A surface that mixes exposed hydrocarbon, charges of both signs and stretches of main chain poses a difficult recognition problem. A partner has to cover the nonpolar parts while repaying each polar group for the water it displaces. The target here, a type II toxin-antitoxin system toxin of the RelE/ParE family from an unclassified Elusimicrobiota bacterium, presented such a surface, built from helices, strands and loops. The binder was an antibody Fv. All structures and binding effects described below were inferred by computation, and none was observed experimentally.

Target sequence: MWAIEYVHEAVKQLKSLPASDRRKVITKLEKTAETENPTLFPHVNFLAGKLKGFYRLRVSNIRVIFQMEHGSRTITVFTVLHRKNAYRKK

Starting Fv: VH: EVKLEESGGGLVQPGGSMKLSCVASGISIDFRYMSWVRQSPEKGLEWVAEIRSEVYDYATHYAASVKGRFTISRDDSKSSVYLQMNNLRPEDTGIYYCTTRAGERSHLQYWGQGTSLTVSS VL: DIVLTQSPASLAVSLGQRATISCRASESLLYKGNNLLNWFQQRPGQPPKLLIYAASNLKSGVPARFSGSGSGTDFSLNIHPMEEDDTAMYFCQQSYQLPLTFGGGTKLEIK

Computed backbone of the complex, before any changes:
Amino acid sequence: MWAIEYVHEAVKQLKSLPASDRRKVITKLEKTAETENPTLFPHVNFLAGKLKGFYRLRVSNIRVIFQMEHGSRTITVFTVLHRKNAYRKK
Amino acid sequence: EVKLEESGGGLVQPGGSMKLSCVASGISIDFRYMSWVRQSPEKGLEWVAEIRSEVYDYATHYAASVKGRFTISRDDSKSSVYLQMNNLRPEDTGIYYCTTRAGERSHLQYWGQGTSLTVSS
Amino acid sequence: DIVLTQSPASLAVSLGQRATISCRASESLLYKGNNLLNWFQQRPGQPPKLLIYAASNLKSGVPARFSGSGSGTDFSLNIHPMEEDDTAMYFCQQSYQLPLTFGGGTKLEIK
């Protein structure tokens, strides 16, 4: 079991989603936190480059960016964006 | 710093009513389960009620000892949780804590300082 | 309801020694590889404070002298070395199912 924390920006982003999308993300994160190793959970990928040290969870068209603190077994959610918006800006 | 602050306790006669409030700061309650837990010398720590987040349509659950008499509610825009207590009994006497967890299987992570309720003639 | 039985009810331990508190659940607390048993400390006049969740996970900021172990129905909280600040009540609590339930508590004192 992993603890879940949301940074302020992630809360704002979740609140801006349509209600059905918000439900899908929250329930998927709760299920991810119940696994022994969230990195092996379906649709979780380790990120490289500028986001090295972060993980991405895909939930339908939504991308969730998070970190894992293994010592405290805590998932910290940093970003929640629609797939289209997550990759368009450089 | 995460902070949960309860208020509204006091002395009330049996059969009376009281409303407790809890205000959260330093944390968003929007995606959390919010709960009330009470403590007395006779019964120890006892879970009382819980309200889920908007994602779960604010679903509520109650301990059998309070069902039908207590109503938990929340106002996320005010970062607040409430416990309306009706038809109070002496066995409802105790310290009432506001506490929170992230999901159905998660631990009670943050606790308030508590507010005291005494139900006595 | 899941009943949690703590032992001992009271324990006195010399400074620097090991304190061990046990918690037994009336049903298994194992859910998808997680043992959903948590430990709380309560100092006089203060609310309960989380120490350990899911049997063995130390909450951020809690000293490493606290540790938890166990599986299924039998769990332990260990404190080593015992320090003066550790004088408190200790409670186990299960998050397996509603109603959430607590153990009766263990009073820990310096000998």

Binder residues are marked HC for the heavy chain or LC for the light chain, and residues with no such mark belong to the target. Numbering runs sequentially along each chain and follows no antibody convention.

In the starting model, the heavy chain's CDR-H1 and CDR-H2 loops lay against the target's helices, meeting nonpolar Val11, Leu14 and Ile26 and charged Lys15, Arg22, Arg23 and Glu30. CDR-H3 reached the N-terminal strand at Ala3 and Glu5, while the light chain met Met1, Glu34, Ser72 and Arg73. This design was the initial running best, and each trial was made on, and compared with, the running best of the moment.

The first trial combined HC Asp57→Thr with LC Ser60→Asn. The aspartate, in CDR-H2, formed a salt bridge with Arg23, and the serine, in CDR-L2, only grazed Ser72. Predicted binding was essentially unchanged, and the starting design was retained. HC Thr57 had no lasting contact with the target, whereas LC Asn60 rested against Ser72. Either the salt bridge was worth little, as is common for ion pairs exposed to water, or the new contact offset its loss.

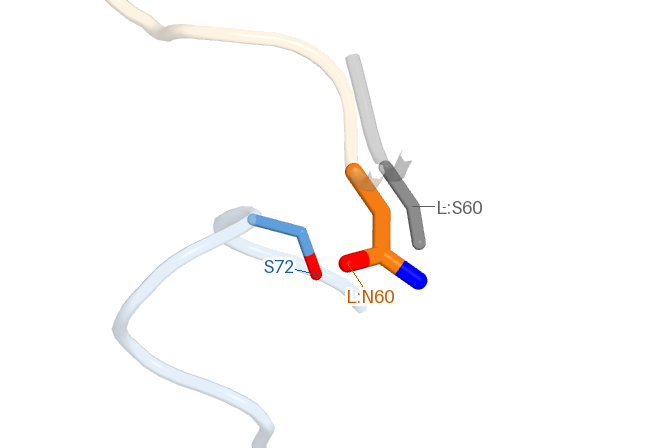
LC Ser60→Asn is shown beside Ser72, with the old side chain in gray, the new one in orange and target residues in blue, as in all the close-ups. The close-ups each come from a single predicted structure, whose polar contacts are dashed; the text counts only contacts that most of the models share.

Trial 2 made the edit HC Phe31→Tyr in CDR-H1, where the phenyl ring lay among Val11, Leu14, Arg22 and Ile26. The variant was neither a better nor a poorer predicted binder and was set aside. The tyrosine preserved those contacts and also reached Tyr6. The shared aromatic ring probably did the work in this largely nonpolar patch, with the hydroxyl tolerated but unrewarded.

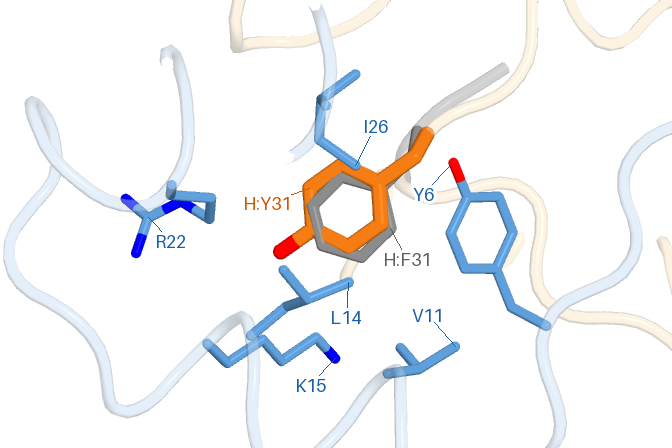
HC Phe31→Tyr is shown among Tyr6, Val11, Leu14, Lys15, Arg22 and Ile26.

In trial 3, LC Tyr31→Lys replaced a CDR-L1 ring that made only glancing contact with Glu34. The two designs were about level by the score, so the running best stood. The lysine found no steady partner, although HC Arg105 gained a salt bridge with Glu34. Placing a flexible cation near a carboxylate was evidently not enough to make the two pair.

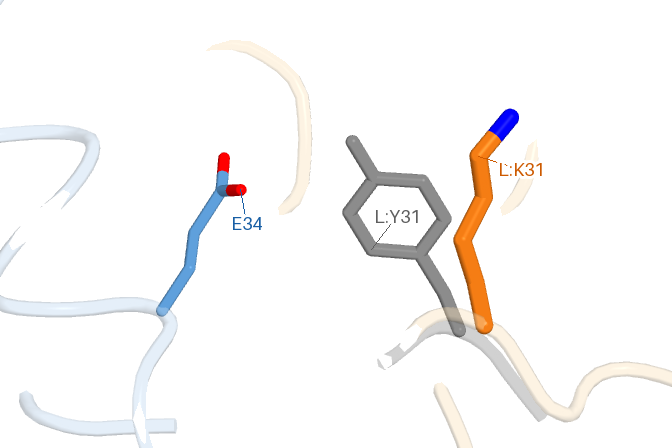
LC Tyr31→Lys is shown near Glu34.

Trial 4 brought together HC Tyr56→Gly and HC Gly103→Leu. The CDR-H2 tyrosine lay against Thr27 and Glu30 and hydrogen-bonded to the latter, while the CDR-H3 glycine scarcely reached Glu30. Together the edits were predicted to destabilize the complex, and they were dropped. HC Gly56 no longer engaged the target, while HC Leu103 touched Met1, Ile4 and Glu30. Losing the tyrosine's ring and hydroxyl may have been the cost, but so may putting a leucine beside a carboxylate or stiffening CDR-H3.

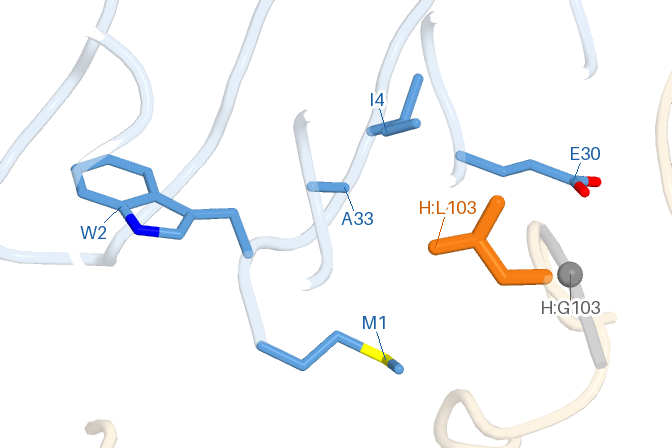
HC Gly103→Leu is shown with Met1, Trp2, Ile4, Glu30 and Ala33.

Trial 5 added a hydroxyl to CDR-H3 through HC Ala102→Ser. The alanine had been in marginal contact with Ile4 and Glu30. Predicted binding was greatly improved, and the variant became the running best. The serine settled against Ile4 and hydrogen-bonded to its backbone. Elsewhere, HC Tyr33 gained packing and a hydrogen bond with Glu30, and LC Tyr53 came to rest on Arg73, while LC Asn57 lost its hydrogen bond to that arginine. A small polar side chain probably satisfied the strand's main chain without crowding it, and the changes further away suggested that the whole Fv had seated itself a little differently.

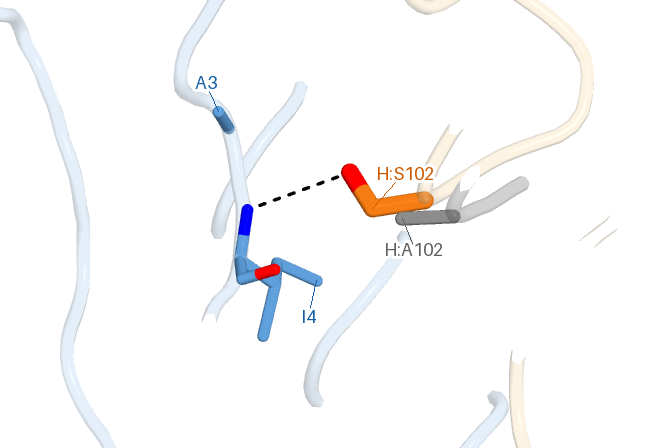
HC Ala102→Ser is shown beside Ala3 and Ile4.

Trial 6 paired LC Asn34→Gln with LC Leu100→Trp. The asparagine, in CDR-L1, lay on Met1 and hydrogen-bonded to the backbones of Met1 and Glu34, whereas the CDR-L3 leucine had no regular contact with the target. The result was a better predicted binder, and both edits were carried forward. The glutamine made the same contacts as the asparagine, and the tryptophan also stayed clear of the target. HC Val55 packed against Arg22, as it had at the outset, but LC Tyr53 lost its hydrogen bonds to the backbones of Ser72 and Arg73. These contacts did not explain the gain, and neither edit could be credited alone.

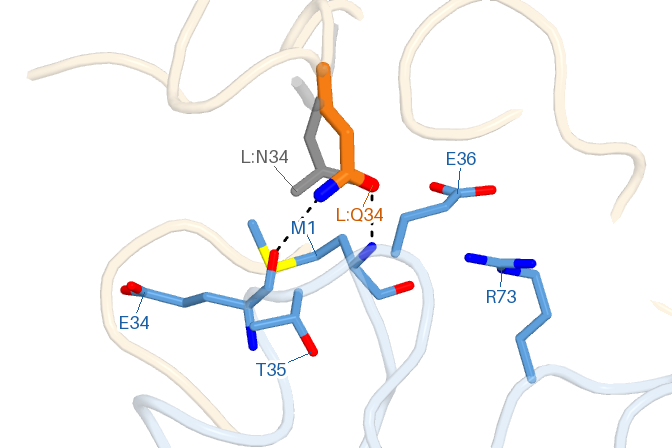
LC Asn34→Gln is shown with Met1, Glu34, Thr35, Glu36 and Arg73.

The edits of trial 7 were HC Ile27→Asn and HC Gln109→Leu. The CDR-H1 isoleucine just brushed Glu5, and the CDR-H3 glutamine hydrogen-bonded to it. This variant was far inferior by the score and was discarded. It could not be placed on the target with confidence, so its contacts were unknown. Leucine cannot donate a hydrogen bond to a carboxylate, and asparagine may have removed nonpolar support from CDR-H1, but both explanations remained conjecture.

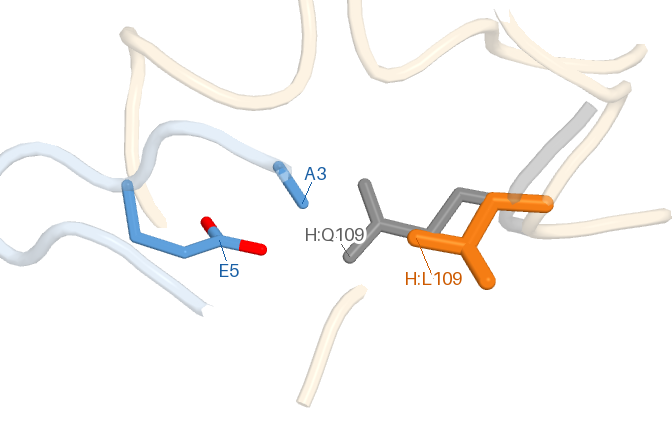
HC Gln109→Leu is shown near Ala3 and Glu5, with the variant laid onto the earlier design's pose.

Trial 8 tested HC Ser102→Thr, adding a methyl group to the residue that touched Ile4 and bonded to its backbone. Predicted binding was reduced, and the serine stayed. Threonine kept both the packing and the hydrogen bond, so the contacts alone offered no explanation. Its branched side chain may have fitted less comfortably against the strand or restricted the loop's conformation.

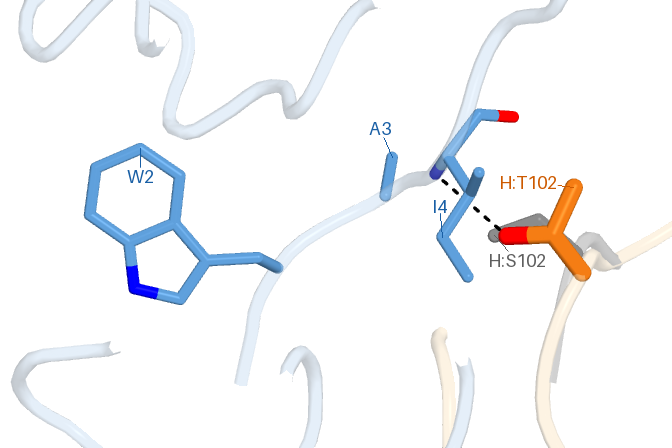
HC Ser102→Thr is shown beside Trp2, Ala3 and Ile4.

In trial 9, HC Ser102→Tyr exchanged the same partner of Ile4 for an aromatic residue. A poorer predicted binder resulted, leaving the running best in place. The tyrosine spread across Met1, Trp2, Ala3 and Ile4, and its hydrogen bond went to the backbone of Trp2 instead of Ile4. LC Tyr53 recovered a bond to the Ser72 backbone, but LC Lys32 lost a salt bridge with Glu34 and LC Leu36 lost contact with Met1. Taken with the alanine and threonine variants, this suggested a position that needed a hydroxyl on the smallest possible frame.

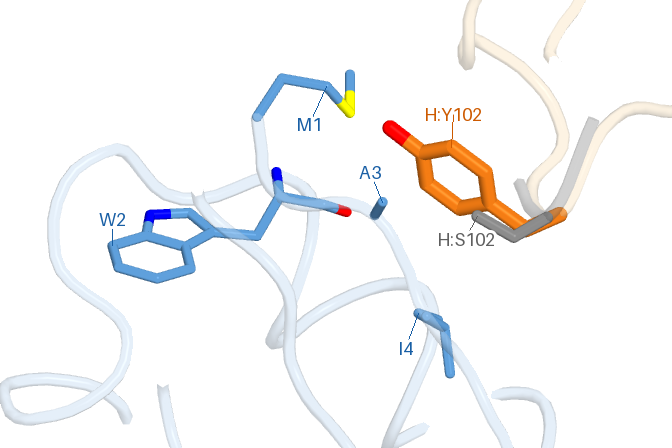
HC Ser102→Tyr is shown along Met1, Trp2, Ala3 and Ile4.

Trial 10 altered CDR-H1 with HC Ser28→Pro and HC Phe31→Val. The serine lightly touched Val11, and the phenylalanine by then contacted Tyr6, Val11, Leu14, Arg22 and Ile26. The pair was predicted to destabilize the complex severely and was not kept. The proline lay against Val11, but the valine retained only Tyr6 and Ile26. Since tyrosine had been accepted at HC position 31, a plausible reading was that the patch needed the reach of an aromatic ring. Distortion of the loop by proline could also have contributed.

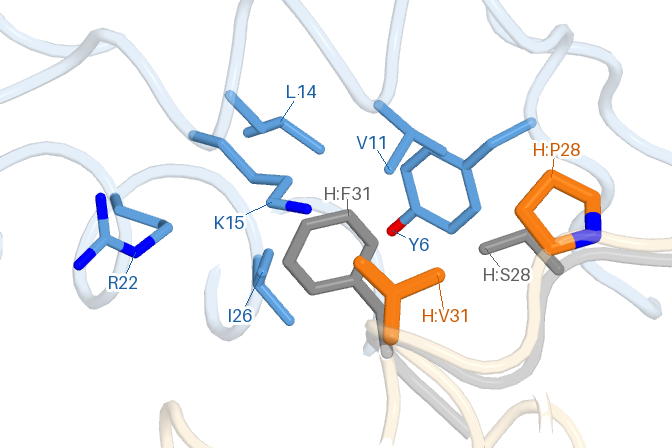
HC Phe31→Val and HC Ser28→Pro are shown with Tyr6, Val11, Leu14, Lys15, Arg22 and Ile26.

Trial 11 comprised HC Tyr56→Lys and LC Tyr31→Arg. In the running best, each tyrosine both packed against and hydrogen-bonded to a glutamate, Glu30 for the heavy chain and Glu34 for the light. Predicted binding was sharply reduced, and both tyrosines remained. HC Lys56 formed a salt bridge with Glu30, but LC Arg31 found no stable contact. HC Tyr33 also lost its hold on Glu30, while LC Tyr53 regained its bonds to the backbones of Ser72 and Arg73. An ion pair may have been a poor substitute for tyrosines that both covered and bonded to Glu30. That reading agreed with trial 4, although neither trial changed HC Tyr56 alone.

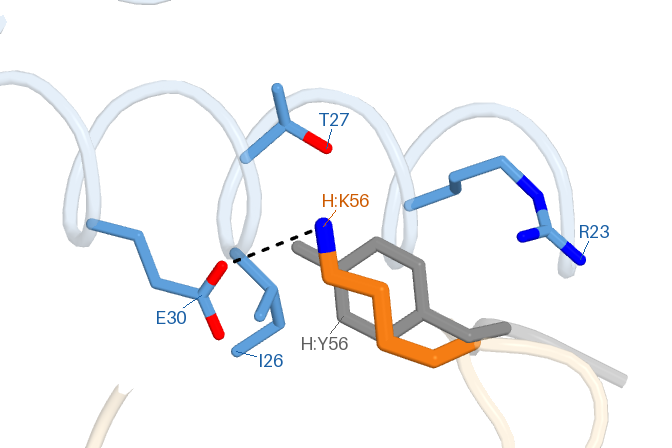
HC Tyr56→Lys is shown with Arg23, Ile26, Thr27 and Glu30.

Trial 12 introduced HC His107→Arg in CDR-H3. The histidine had touched Ala3 in the starting model but now had no persistent contact with the target. The edit was predicted to stabilize the complex and was adopted into the running best. The arginine hydrogen-bonded to the backbones of Ser72 and Arg73, where a target loop runs into a strand. Its length and its guanidinium donors probably let it reach main-chain carbonyls that histidine could not, despite the positive charge of Arg73 nearby.

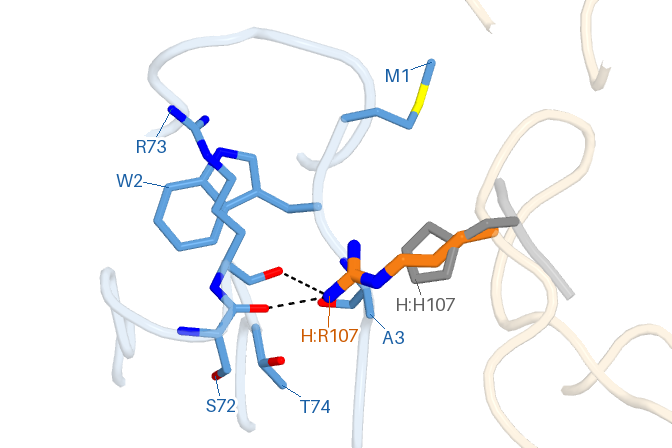
HC His107→Arg is shown with Met1, Trp2, Ala3, Ser72, Arg73 and Thr74.

In trial 13, HC Arg32→Ile replaced the CDR-H1 residue that formed a salt bridge with Glu5. The variant proved inferior by the score, so the arginine was retained. Isoleucine made no sustained contact with the target. Glu5 was also held by HC Gln109 and HC Tyr110, and a carboxylate so surrounded by the binder probably depended on having a countercharge.

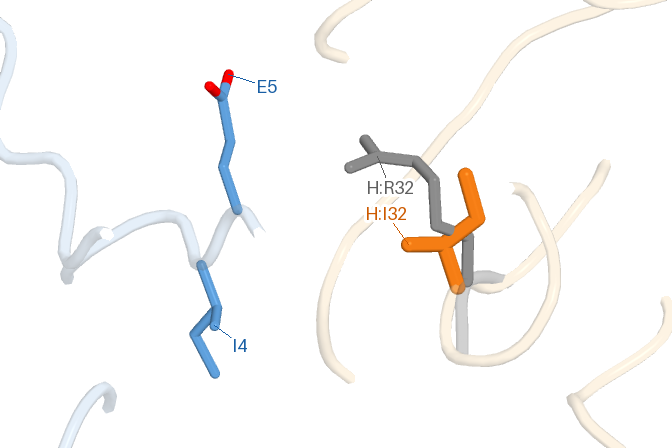
HC Arg32→Ile is shown near Ile4 and Glu5.

Trial 14 made the single edit HC Asp57→Tyr, at the salt bridge with Arg23. There was no appreciable change in predicted binding, and the aspartate stayed. The tyrosine lay against Arg23 and hydrogen-bonded to it, apparently an even trade. With threonine also tolerated in trial 1, this position seemed not to require a negative charge.

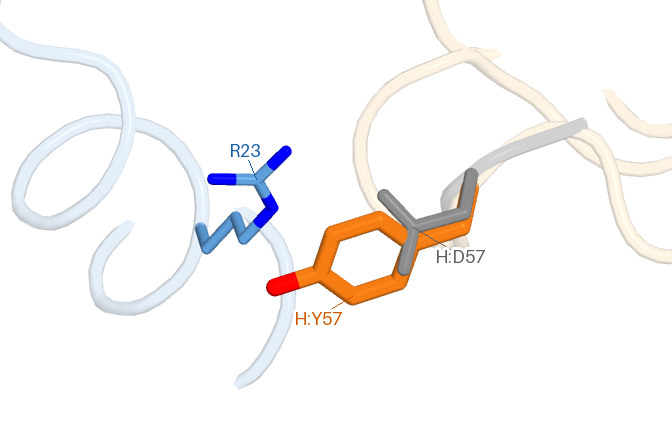
HC Asp57→Tyr is shown beside Arg23.

Trial 15 joined HC Ser28→Thr to LC Leu58→Val. The serine sat at the limit of contact with Val11, and the CDR-L2 leucine had no steady target partner. The score did not separate the variant from the running best, and neither edit was kept. The threonine packed against Val11, while LC Val58 stayed out of the interface. The added contact was probably too small or too exposed to matter.

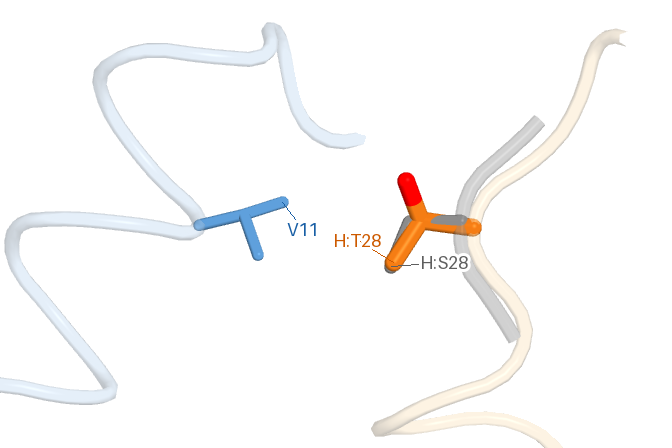
HC Ser28→Thr is shown beside Val11.

In trial 16, HC Ser28→Leu placed a larger nonpolar group at the same slight contact with Val11. Predicted binding held about steady, as did the running best. The leucine reached both His8 and Val11. Like the threonine, it added contact without evident benefit, which suggested a position on the rim of the interface.

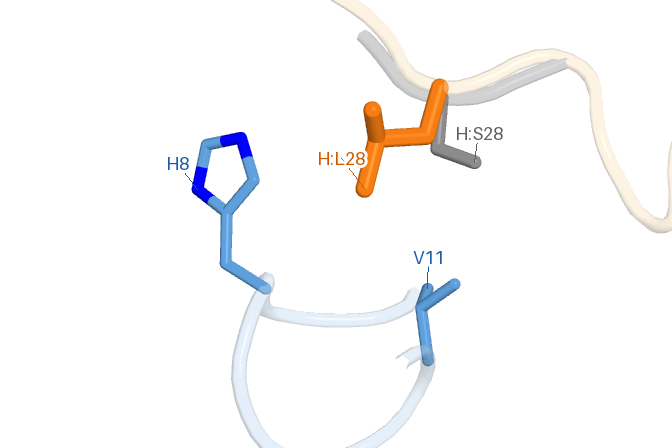
HC Ser28→Leu is shown with His8 and Val11.

Trial 17 examined LC Leu36→Met, at a CDR-L1 residue that rested on Met1. The edit was predicted to leave the complex about as stable as before and was not taken up. The methionine likewise rested on Met1, and LC Tyr53 regained a hydrogen bond to the Ser72 backbone. Nonpolar side chains of similar size appeared interchangeable here.

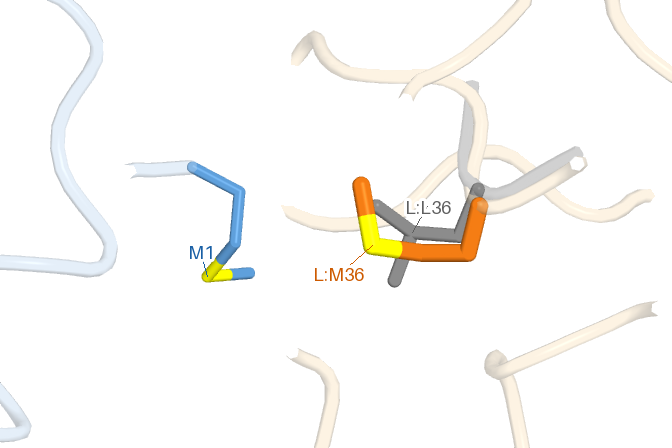
LC Leu36→Met is shown beside Met1.

The best design overall was therefore the one from trial 12, carrying HC Ala102→Ser, HC His107→Arg, LC Asn34→Gln and LC Leu100→Trp. It was a far better predicted binder than the starting Fv, and its interface was modelled with confidence.

Final Fv: VH: EVKLEESGGGLVQPGGSMKLSCVASGISIDFRYMSWVRQSPEKGLEWVAEIRSEVYDYATHYAASVKGRFTISRDDSKSSVYLQMNNLRPEDTGIYYCTTRSGERSRLQYWGQGTSLTVSS VL: DIVLTQSPASLAVSLGQRATISCRASESLLYKGQNLLNWFQQRPGQPPKLLIYAASNLKSGVPARFSGSGSGTDFSLNIHPMEEDDTAMYFCQQSYQLPWTFGGGTKLEIK

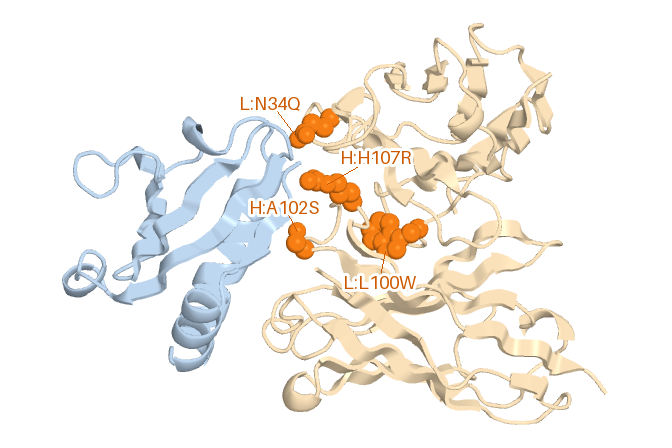
The whole final complex is shown with the target in pale blue, the binder in pale orange and the side chains that differ from the start as orange spheres.

Against this target, the predictions most clearly favored side chains sized to hydrogen-bond with its main chain: a compact serine at HC 102 for Ile4, and a long arginine at HC 107 for Ser72 and Arg73. They also favored arginine at HC 32 for Glu5, alongside the donors HC Gln109 and HC Tyr110. Evidence from paired edits, which was less direct, pointed to an aromatic ring at HC 31 for the patch around Val11, Leu14 and Ile26, and to tyrosine at HC 56, accompanied by HC Tyr33, for Glu30. LC Gln34, bonded to the backbones of Met1 and Glu34, was favored in combination with LC Trp100. The salt bridges from HC Asp30 to Lys15 and from HC Glu54 to Arg22 were present in the final model but were never tested.

The predictions gave latitude at HC 57 and LC 36 and offered no reward for extra packing at HC 28. They weighed against enlarging HC Ser102, replacing the polar partners of Glu5 with hydrocarbon, and combinations that shrank HC Phe31 or removed HC Tyr56. Additional contacts, even a new salt bridge, did not by themselves make a better predicted binder.